Engineer: The target is a phosphoribosyltransferase domain-containing protein from Pseudomonadota, possibly just one domain of it: MDHNLVFPTYDEIHEMAIKLAKLIKEKNVPFTKMVVVSRGGFVPASVVAYVLGIQDVDIVSIQSYIHIEAGKAIVHRAPRTEEVVLVIDDIVDNGGTAIALKTYMPNMHLGVLYAKPRGLPLADTYVEEITQETWPVFPWDEEDKANH

The starting binder is an antibody Fv: VH: EVQLQESGPSLVKPSQTLSLTCSVTGDSKTSGLRSWIRKFPGNKLEYMGYIHKDGVTNYHPSLKSRISITRDTSKNQHYLQLSSVTTEDTATYYCANHKLEYWGEGTLVTVSA VL: DIVLTQSPATLSVTPGDSVSLSCRASQSVGFYLHWYQQKSHESPRLLIKYASILESGIPSRFSGSGSGTDFTLSINSVETEDFGMYFCQQSFGIILTFGGGTKLEIK

The two are predicted to dock like this:
Amino acid sequence: MDHNLVFPTYDEIHEMAIKLAKLIKEKNVPFTKMVVVSRGGFVPASVVAYVLGIQDVDIVSIQSYIHIEAGKAIVHRAPRTEEVVLVIDDIVDNGGTAIALKTYMPNMHLGVLYAKPRGLPLADTYVEEITQETWPVFPWDEEDKANH
Amino acid sequence: EVQLQESGPSLVKPSQTLSLTCSVTGDSKTSGLRSWIRKFPGNKLEYMGYIHKDGVTNYHPSLKSRISITRDTSKNQHYLQLSSVTTEDTATYYCANHKLEYWGEGTLVTVSA
Amino acid sequence: DIVLTQSPATLSVTPGDSVSLSCRASQSVGFYLHWYQQKSHESPRLLIKYASILESGIPSRFSGSGSGTDFTLSINSVETEDFGMYFCQQSFGIILTFGGGTKLEIK
């Protein structure tokens, strides 16, 4: 099964995360709490939290199956809250993570760097649309996929 | 400014296929998703489904066996086909962008023998 | 499907009255509830997004409130151009659904 691989650099991801924060600010929702989707969300979330001035940051631990259909993510740990929270992840693929998290945080606002078509309806804010067959290889993942 | 316009026949016979075109102009800001919605007599609205610029579709489950949404990105158009229509498919059909911020003018399609 | 029930079906008022329109969801949709206006011979127009956020260009006499299952659209001092249909719509799931509408008409 072939994918179109793209390799964003840390600098490109930083620029995307700043753009994400600006787009979120334009939504005019006064976010005071952020929840980071572990682990892909850590890098973009750190930038967004500083740009938006959000100090109250929590973490959700969730496992998605490879090639998962919507609704098949497993939540290991998540806050349960009716508060409006900003949720940051690196990518939304089929929306399975977002659907699972909404049962814990029904008022979440999902911000991502990349959105694929099957998950795009569940991305409240996103920086870049990519095709369903495109796979970003993030710099923090390159050790697992590098050819030596 | 984003503008959407539906076109197609206003009268379709039962058991035939309803076919509509949506033409989009002025769009530089919205996502690559394009959608179809219909409004029945009595003001009930139904979201029918969407298509992405890469060809990925998603349909309302009640329509999944009869609906096809396709697109031609070079013309900025997307198309609705609804097969095996009955009088219950009589509605005003709208095209719209992903977040339903911009709607076409709507076109009434009557299904009648 | 998530069912949205709007009430009343018809609301007859005099310009200048203040009104509230109700939308109730069959399950919690969080704040993923949006309001549209549709005047005669026009397409729907987005008024309120995420339960309470006023869309750009919409007059401030419109406001929205609620979360979860119970939502309200309020119009403070109805103007003659406000008469028409009002629909709520949810985006909590991938399958979008609409309410049955409230007709706001002149008394």

Numbering runs sequentially along each chain, with no antibody scheme. How does the binder sit?

Analyst: Every structure and binding effect here is a computed estimate, not a measurement. The heavy chain covers target Pro117, Leu120 and Pro121, and hydrogen-bonds to target Glu129 and the Gln132 backbone. The light chain reaches target Lys102, the stretch from Pro106 to Met108, Leu122 and Asp124.

Engineer: The first mutant has light-chain Phe31→Ala and Ile94→Leu. Phe31 packs against target Val84, Asn107 and Met108, with a backbone hydrogen bond to Asn107, and Ile94 rests on target Leu122. Is this a weaker binder?

Analyst: Yes, it is predicted to be weaker, so the start remains the incumbent. No reliable pose emerges. Alanine removes packing surface and leucine moves a branch point, and either could matter.

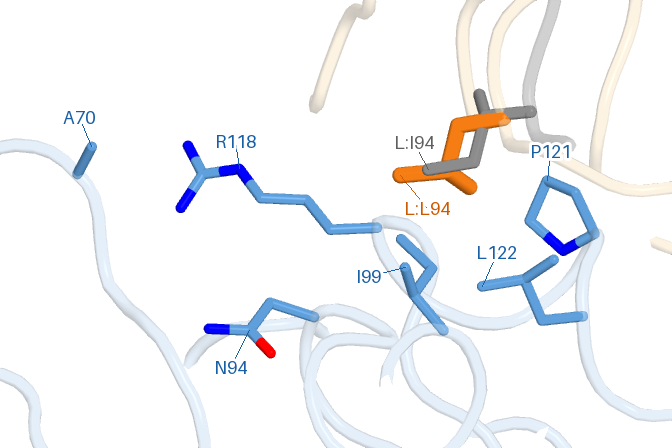
Light-chain Ile94→Leu near target Pro121 and Leu122, with the old side chain gray, the new one orange and target residues blue. Here and below, any dashes link polar atoms that lie close in one sampled model; the text goes by what most predictions agree on, which may be fewer bonds.

Engineer: Predict the consequence of light-chain Phe31→Asn with Phe92→Trp. Phe92 packs on target Lys102 and Pro106, and its backbone hydrogen-bonds to Lys102.

Analyst: Probably stronger engagement, and both edits carry forward. Asn31 keeps the packing and backbone bond with target Asn107, while Trp92 keeps both with target Lys102. A polar amide may suit that loop, or the larger ring may cover the lysine better. Their contributions can't be separated.

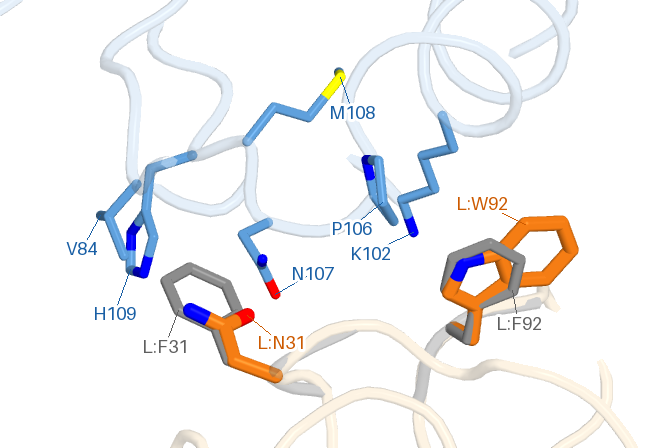
Light-chain Phe31→Asn and Phe92→Trp beside target Lys102, Pro106 and Asn107.

Engineer: What's the verdict on light-chain Ser52→Lys and Ile94→Thr? Ser52 has no lasting target contact, and Ile94 sits against target Leu122.

Analyst: Favorable: stronger predicted binding, making this the incumbent. Thr94 touches target Pro121 as well as Leu122, and heavy-chain Val56 picks up target Gln132. Lys52 stays clear of the target. A smaller, still branched side chain at 94 may fit more closely, though that edit isn't isolated.

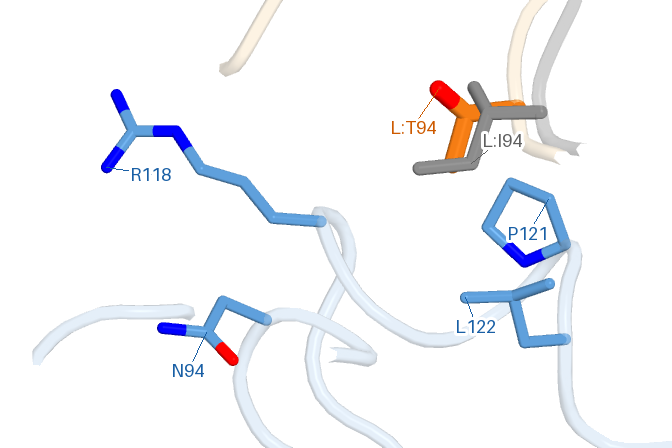
Light-chain Ile94→Thr beside target Pro121 and Leu122.

Engineer: I only have budget for improvements. Does heavy-chain Ser31→His with light-chain Ser28→Trp qualify? Ser31 packs on target Leu120 and has a backbone hydrogen bond to Tyr126, while Ser28 grazes target Pro106.

Analyst: It doesn't; predicted binding drops sharply, and the model can't settle on a pose. Both edits replace a small residue with a ring, so crowding is plausible.

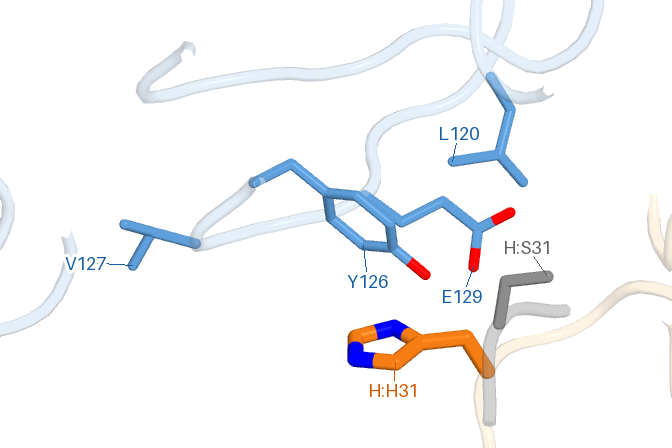
Heavy-chain Ser31→His near target Leu120, Tyr126 and Glu129.

Engineer: Do heavy-chain Thr30→Asp and light-chain Ser28→Tyr weaken the incumbent? Thr30 only brushes target Tyr126 and Glu129, as Ser28 does target Pro106.

Analyst: Yes, greatly, in the prediction, and the placement becomes uncertain. Aspartate might repel target Glu129, or an aromatic at light-chain 28 might again be too bulky.

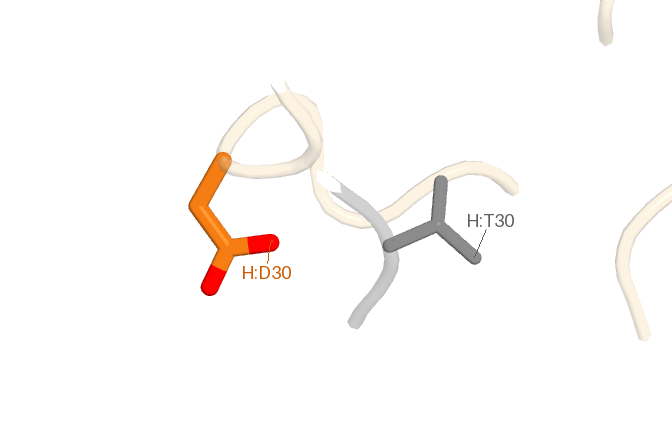
Heavy-chain Thr30→Asp laid onto the incumbent's pose, with no target residue close enough to draw.

Engineer: Predict engagement for heavy-chain Asp54→Glu and light-chain Tyr50→Asn. Asp54 packs on target Thr131 and bonds to the Gln132 backbone. Tyr50 lies against target His109 and Asp124, hydrogen-bonding to the latter.

Analyst: Probably much weaker, with no dependable pose. Glutamate may overshoot the backbone partner, while asparagine lacks tyrosine's reach and flat packing surface.

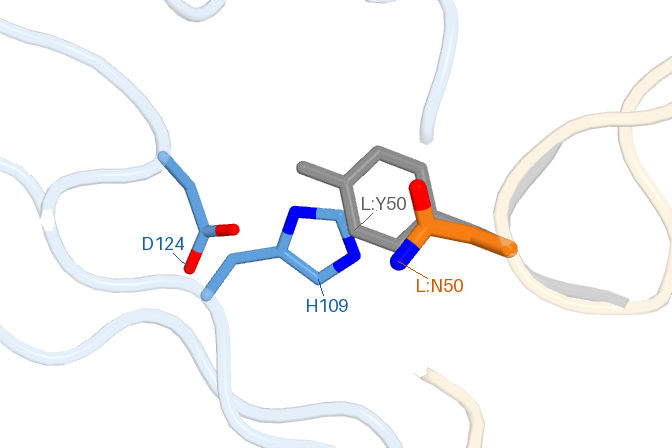
Light-chain Tyr50→Asn laid onto the incumbent's pose, near target His109 and Asp124.

Engineer: And the verdict on light-chain Gly30→Leu and Thr94→Ser? Gly30 skims target Pro106 and Asn107, and Thr94 packs on target Pro121 and Leu122.

Analyst: Unfavorable: far weaker predicted binding, and no clear docking. Leucine may not fit where glycine does, and serine lacks the methyl that threonine can offer those nonpolar neighbors.

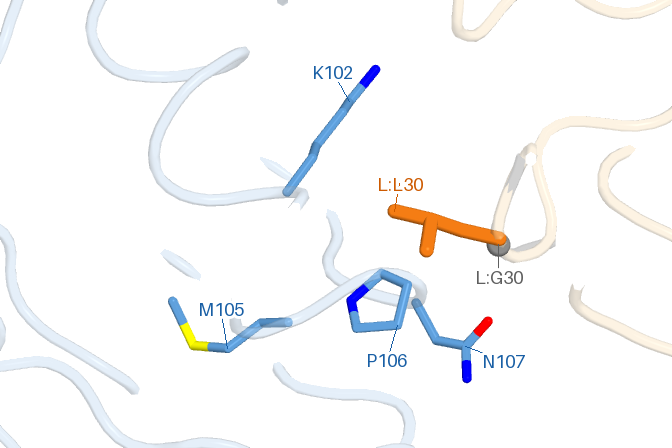
Light-chain Gly30→Leu laid onto the incumbent's pose, near target Pro106 and Asn107.

Engineer: Does heavy-chain Asp54→Glu with light-chain Asn31→Gln earn a place in the budget? Asp54 meets target Thr131 and Gln132, and Asn31 meets target Asn107.

Analyst: No; computed binding falls steeply, leaving no trustworthy pose. Each edit keeps its functional group but adds a methylene, which suggests that length matters at one or both sites.

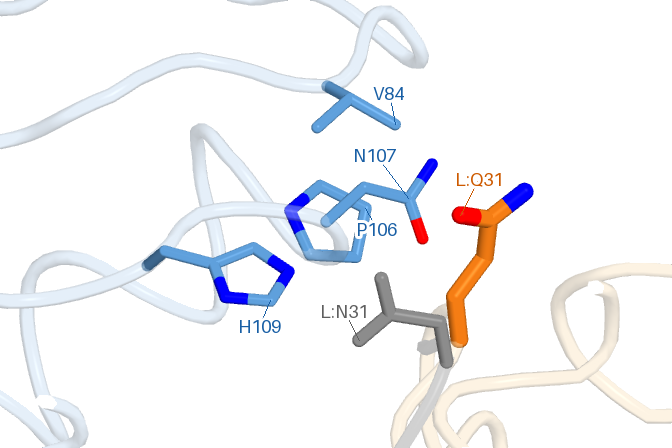
Light-chain Asn31→Gln near target Val84, Pro106 and Asn107.

Engineer: Is binding weaker if heavy-chain Asp54→Glu comes with light-chain Tyr50→Phe, at the position facing target His109 and Asp124?

Analyst: Yes, it is predicted to be far weaker, and the pose is unresolved. Phenylalanine lacks the hydroxyl for bonding to target Asp124. But heavy-chain Glu54 is common to three badly faring mutants, so it may be the cause, and the case for light-chain Tyr50 remains indirect.

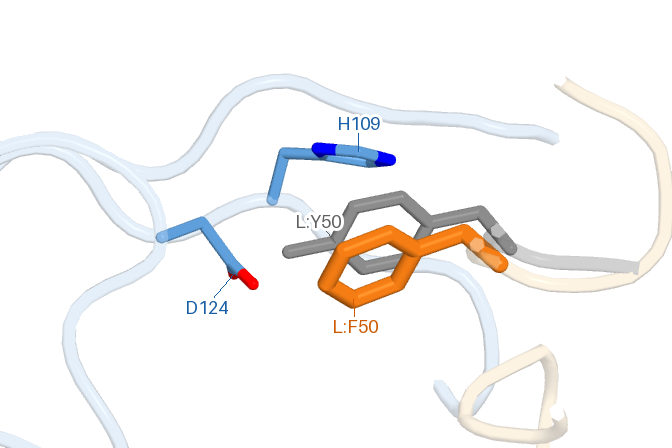
Light-chain Tyr50→Phe laid onto the incumbent's pose, beside target His109 and Asp124.

Engineer: What should I expect from heavy-chain Leu33→Ile and light-chain Gly93→Val? Leu33 packs on target Leu120 and Pro121, and Gly93 has only glancing contact with target Leu122.

Analyst: Probably much weaker engagement. Ile33 keeps both partners, and Val93 makes no stable contact. Heavy-chain His98 gains target Leu120, but heavy-chain Ser31 loses it and Val56 loses target Gln132. These small shifts hardly explain the drop, though valine may strain a loop shaped around glycine.

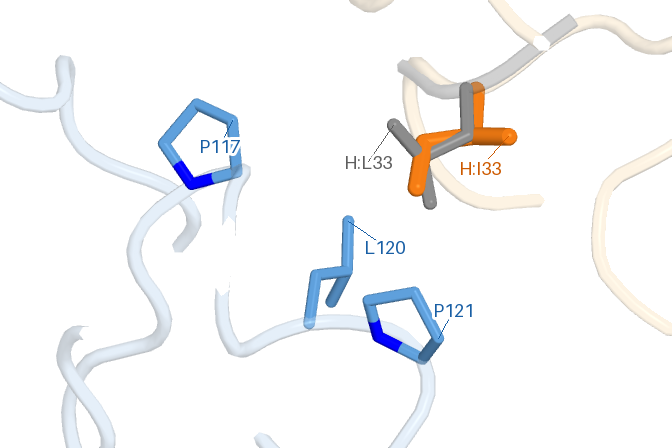
Heavy-chain Leu33→Ile beside target Pro117, Leu120 and Pro121.

Engineer: What's the call on heavy-chain Gly32→Ala and Asp54→Gly? The Gly32 backbone hydrogen-bonds to target Glu129, and Asp54 contacts target Thr131 and Gln132.

Analyst: Strongly unfavorable in the model, which finds no convincing pose. The added methyl could disturb the bond to target Glu129, and glycine at 54 leaves no side chain for packing or bonding.

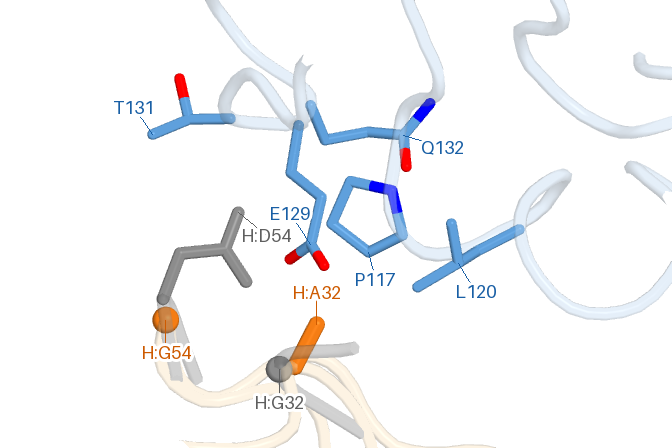
Heavy-chain Gly32→Ala and Asp54→Gly near target Glu129, Thr131 and Gln132.

Engineer: Is heavy-chain Lys99→Leu with light-chain Gly30→Ile worth funding? Lys99 bonds to the target Asp124 backbone but sits near the like-charged target Lys27. Gly30 lightly touches target Pro106 and Asn107.

Analyst: It isn't; expected binding goes far down, without a settled pose. Leucine removes the possible repulsion but also the hydrogen-bond donor, and light-chain 30 may again have too little room.

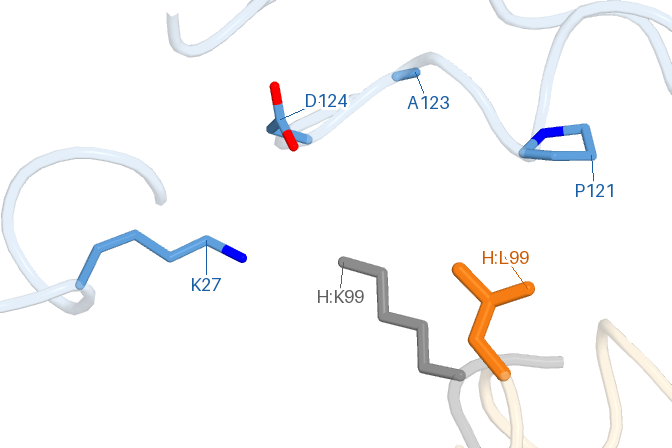
Heavy-chain Lys99→Leu laid onto the incumbent's pose, near target Lys27, Ala123 and Asp124.

Engineer: Do heavy-chain Asn58→Asp and light-chain Tyr32→His make a weaker binder? Asn58 has no persistent target contact. Tyr32 packs on target Lys102 and Asp124, and hydrogen-bonds to Asp124 and the Met108 backbone.

Analyst: Not weaker; predicted stronger, in fact, and this becomes the incumbent. His32 keeps target Lys102 and the Met108 bond but gives up Asp124, while Asp58 stays off the target. Heavy-chain Lys99 gains a bond to the target Ala123 backbone and leaves target Lys27. Heavy-chain Tyr50 loses a bond to the target Pro117 backbone, and Val56 loses target Gln132. The smaller ring may let the interface settle better, but Asp58 could contribute indirectly.

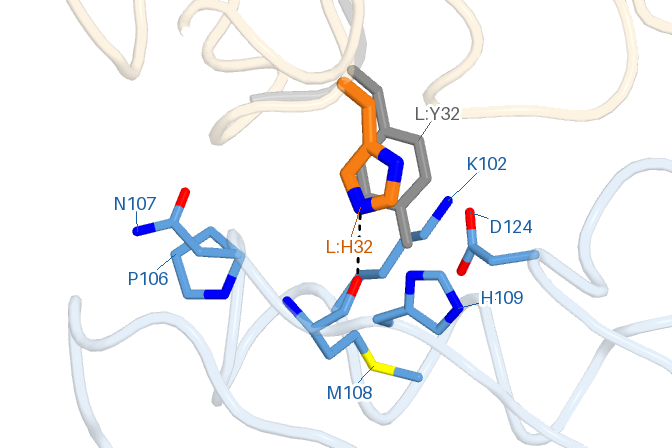
Light-chain Tyr32→His among target Lys102, Met108 and Asp124.

Engineer: Predict the consequence of light-chain Asn31→Lys and His32→Tyr. Asn31 holds target Asn107, and His32 contacts target Lys102 and Met108.

Analyst: Probably far weaker engagement. Lys31 keeps the target Asn107 contacts and Tyr32 regains target Asp124. However, light-chain Tyr50 stops packing on Asp124, and heavy-chain Lys99 loses its bond to target Ala123. The two tyrosines may compete for space, or the new charge may be unwelcome.

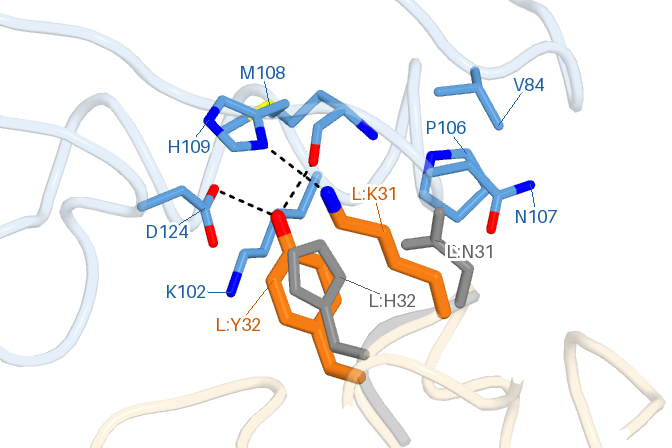
Light-chain Asn31→Lys and His32→Tyr near target Lys102, Asn107 and Asp124.

Engineer: What's the verdict on heavy-chain His52→Leu and Asp54→Thr? His52 packs on target Pro117 and bonds to Glu129, while Asp54 engages target Thr131 and Gln132.

Analyst: Indifferent: no real predicted change, so the incumbent stays. Leu52 packs on target Pro117 and Leu120, and Thr54 touches target Thr131 and takes over bonding to Glu129. Nearby, heavy-chain Gly32 switches from target Glu129 to Tyr126, and heavy-chain Lys53 and Lys99 gain bonds to target Glu129 and Pro121, respectively. Heavy-chain Leu33 and Val56 lose packing on target Pro121 and Arg118. The gains and losses appear to cancel.

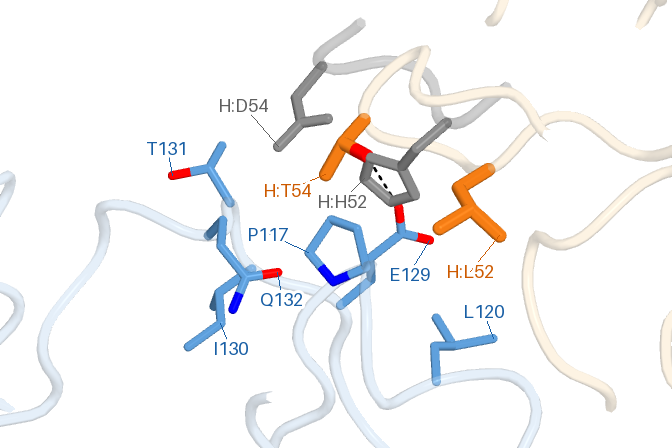
Heavy-chain His52→Leu and Asp54→Thr near target Pro117, Leu120, Glu129 and Thr131.

Engineer: Does light-chain Gly30→Glu with Thr94→Glu qualify as an improvement? Gly30 borders target Pro106 and Asn107, and Thr94 rests on target Pro121 and Leu122.

Analyst: It doesn't; predicted binding plunges, and no pose is reliable. A carboxylate is probably a poor match for proline and leucine, and every replacement of light-chain Gly30 has come in a much weaker-looking mutant.

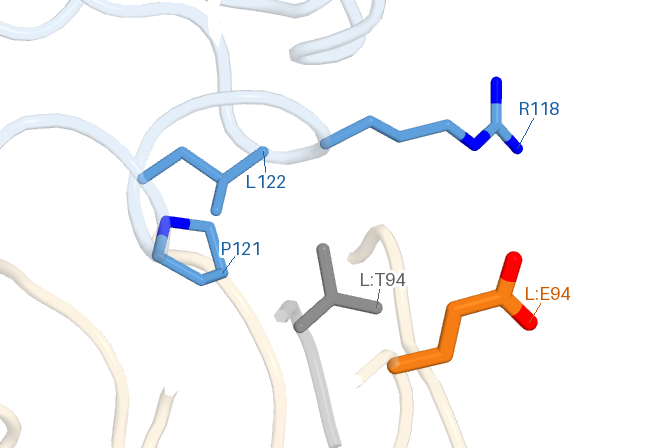
Light-chain Thr94→Glu laid onto the incumbent's pose, near target Arg118, Pro121 and Leu122.

Engineer: Do light-chain His32→Tyr and Thr94→Ile weaken binding? His32 meets target Lys102 and Met108, and Thr94 meets target Pro121 and Leu122.

Analyst: Yes, the prediction is weaker, so neither is kept. Tyr32 recovers target Asp124, Ile94 keeps both partners, and heavy-chain His98 adds target Leu120. The contacts don't explain the decline, but it agrees with the gains seen when histidine and threonine arrived.

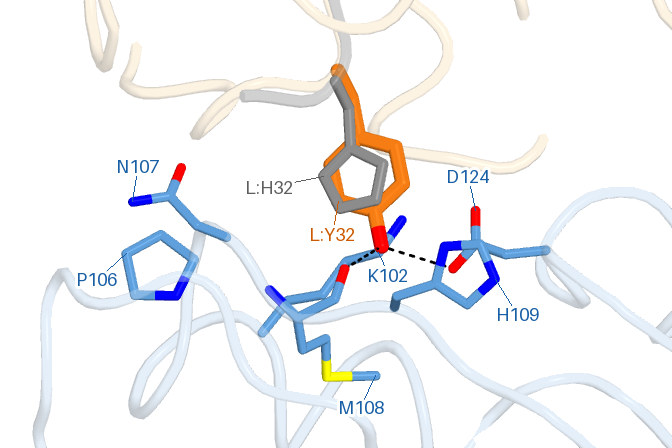
Light-chain His32→Tyr beside target Lys102, Met108 and Asp124.

Engineer: Which design comes out best overall?

Analyst: The incumbent, with heavy-chain Asn58→Asp and light-chain Phe31→Asn, Tyr32→His, Ser52→Lys, Phe92→Trp and Ile94→Thr. It is predicted to bind far better than the start, with moderate confidence in the modelled interface. Its sequence is: VH: EVQLQESGPSLVKPSQTLSLTCSVTGDSKTSGLRSWIRKFPGNKLEYMGYIHKDGVTDYHPSLKSRISITRDTSKNQHYLQLSSVTTEDTATYYCANHKLEYWGEGTLVTVSA VL: DIVLTQSPATLSVTPGDSVSLSCRASQSVGNHLHWYQQKSHESPRLLIKYAKILESGIPSRFSGSGSGTDFTLSINSVETEDFGMYFCQQSWGTILTFGGGTKLEIK

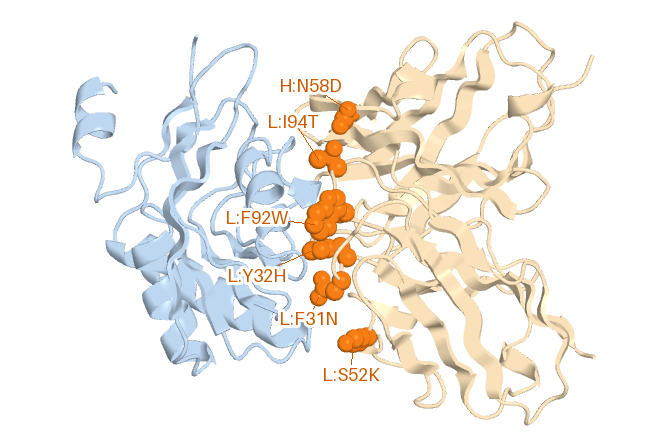
The whole final complex, with the target pale blue, the binder pale orange and side chains that differ from the start as orange spheres.

Engineer: So what does this target want from a binder?

Analyst: The predictions favor close packing around target Pro117, Leu120, Pro121 and Leu122, supplied by heavy-chain Ser31, Leu33, Tyr50, His52, Val56 and His98, plus a small, branched threonine at light-chain 94. Target Glu129 to Gln132 takes hydrogen bonds from heavy-chain Gly32, His52 and a short polar residue at 54. Aspartate serves there, as does threonine when paired with Leu52.

From target Lys102 to Met108, the favored light-chain set is a compact amide at 31, histidine at 32 and tryptophan at 92. Light-chain Tyr50 and heavy-chain Lys99 provide donors for target Asp124 and Ala123.

The predictions disfavor enlarging light-chain Ser28, Gly30 or Gly93, or heavy-chain Ser31 or Gly32. They also disfavor longer polar side chains at light-chain 31, and glutamate at heavy-chain 54 or light-chain 94. All the edits came in pairs, so each preference is an inference, and extra contacts alone do not ensure better predicted binding.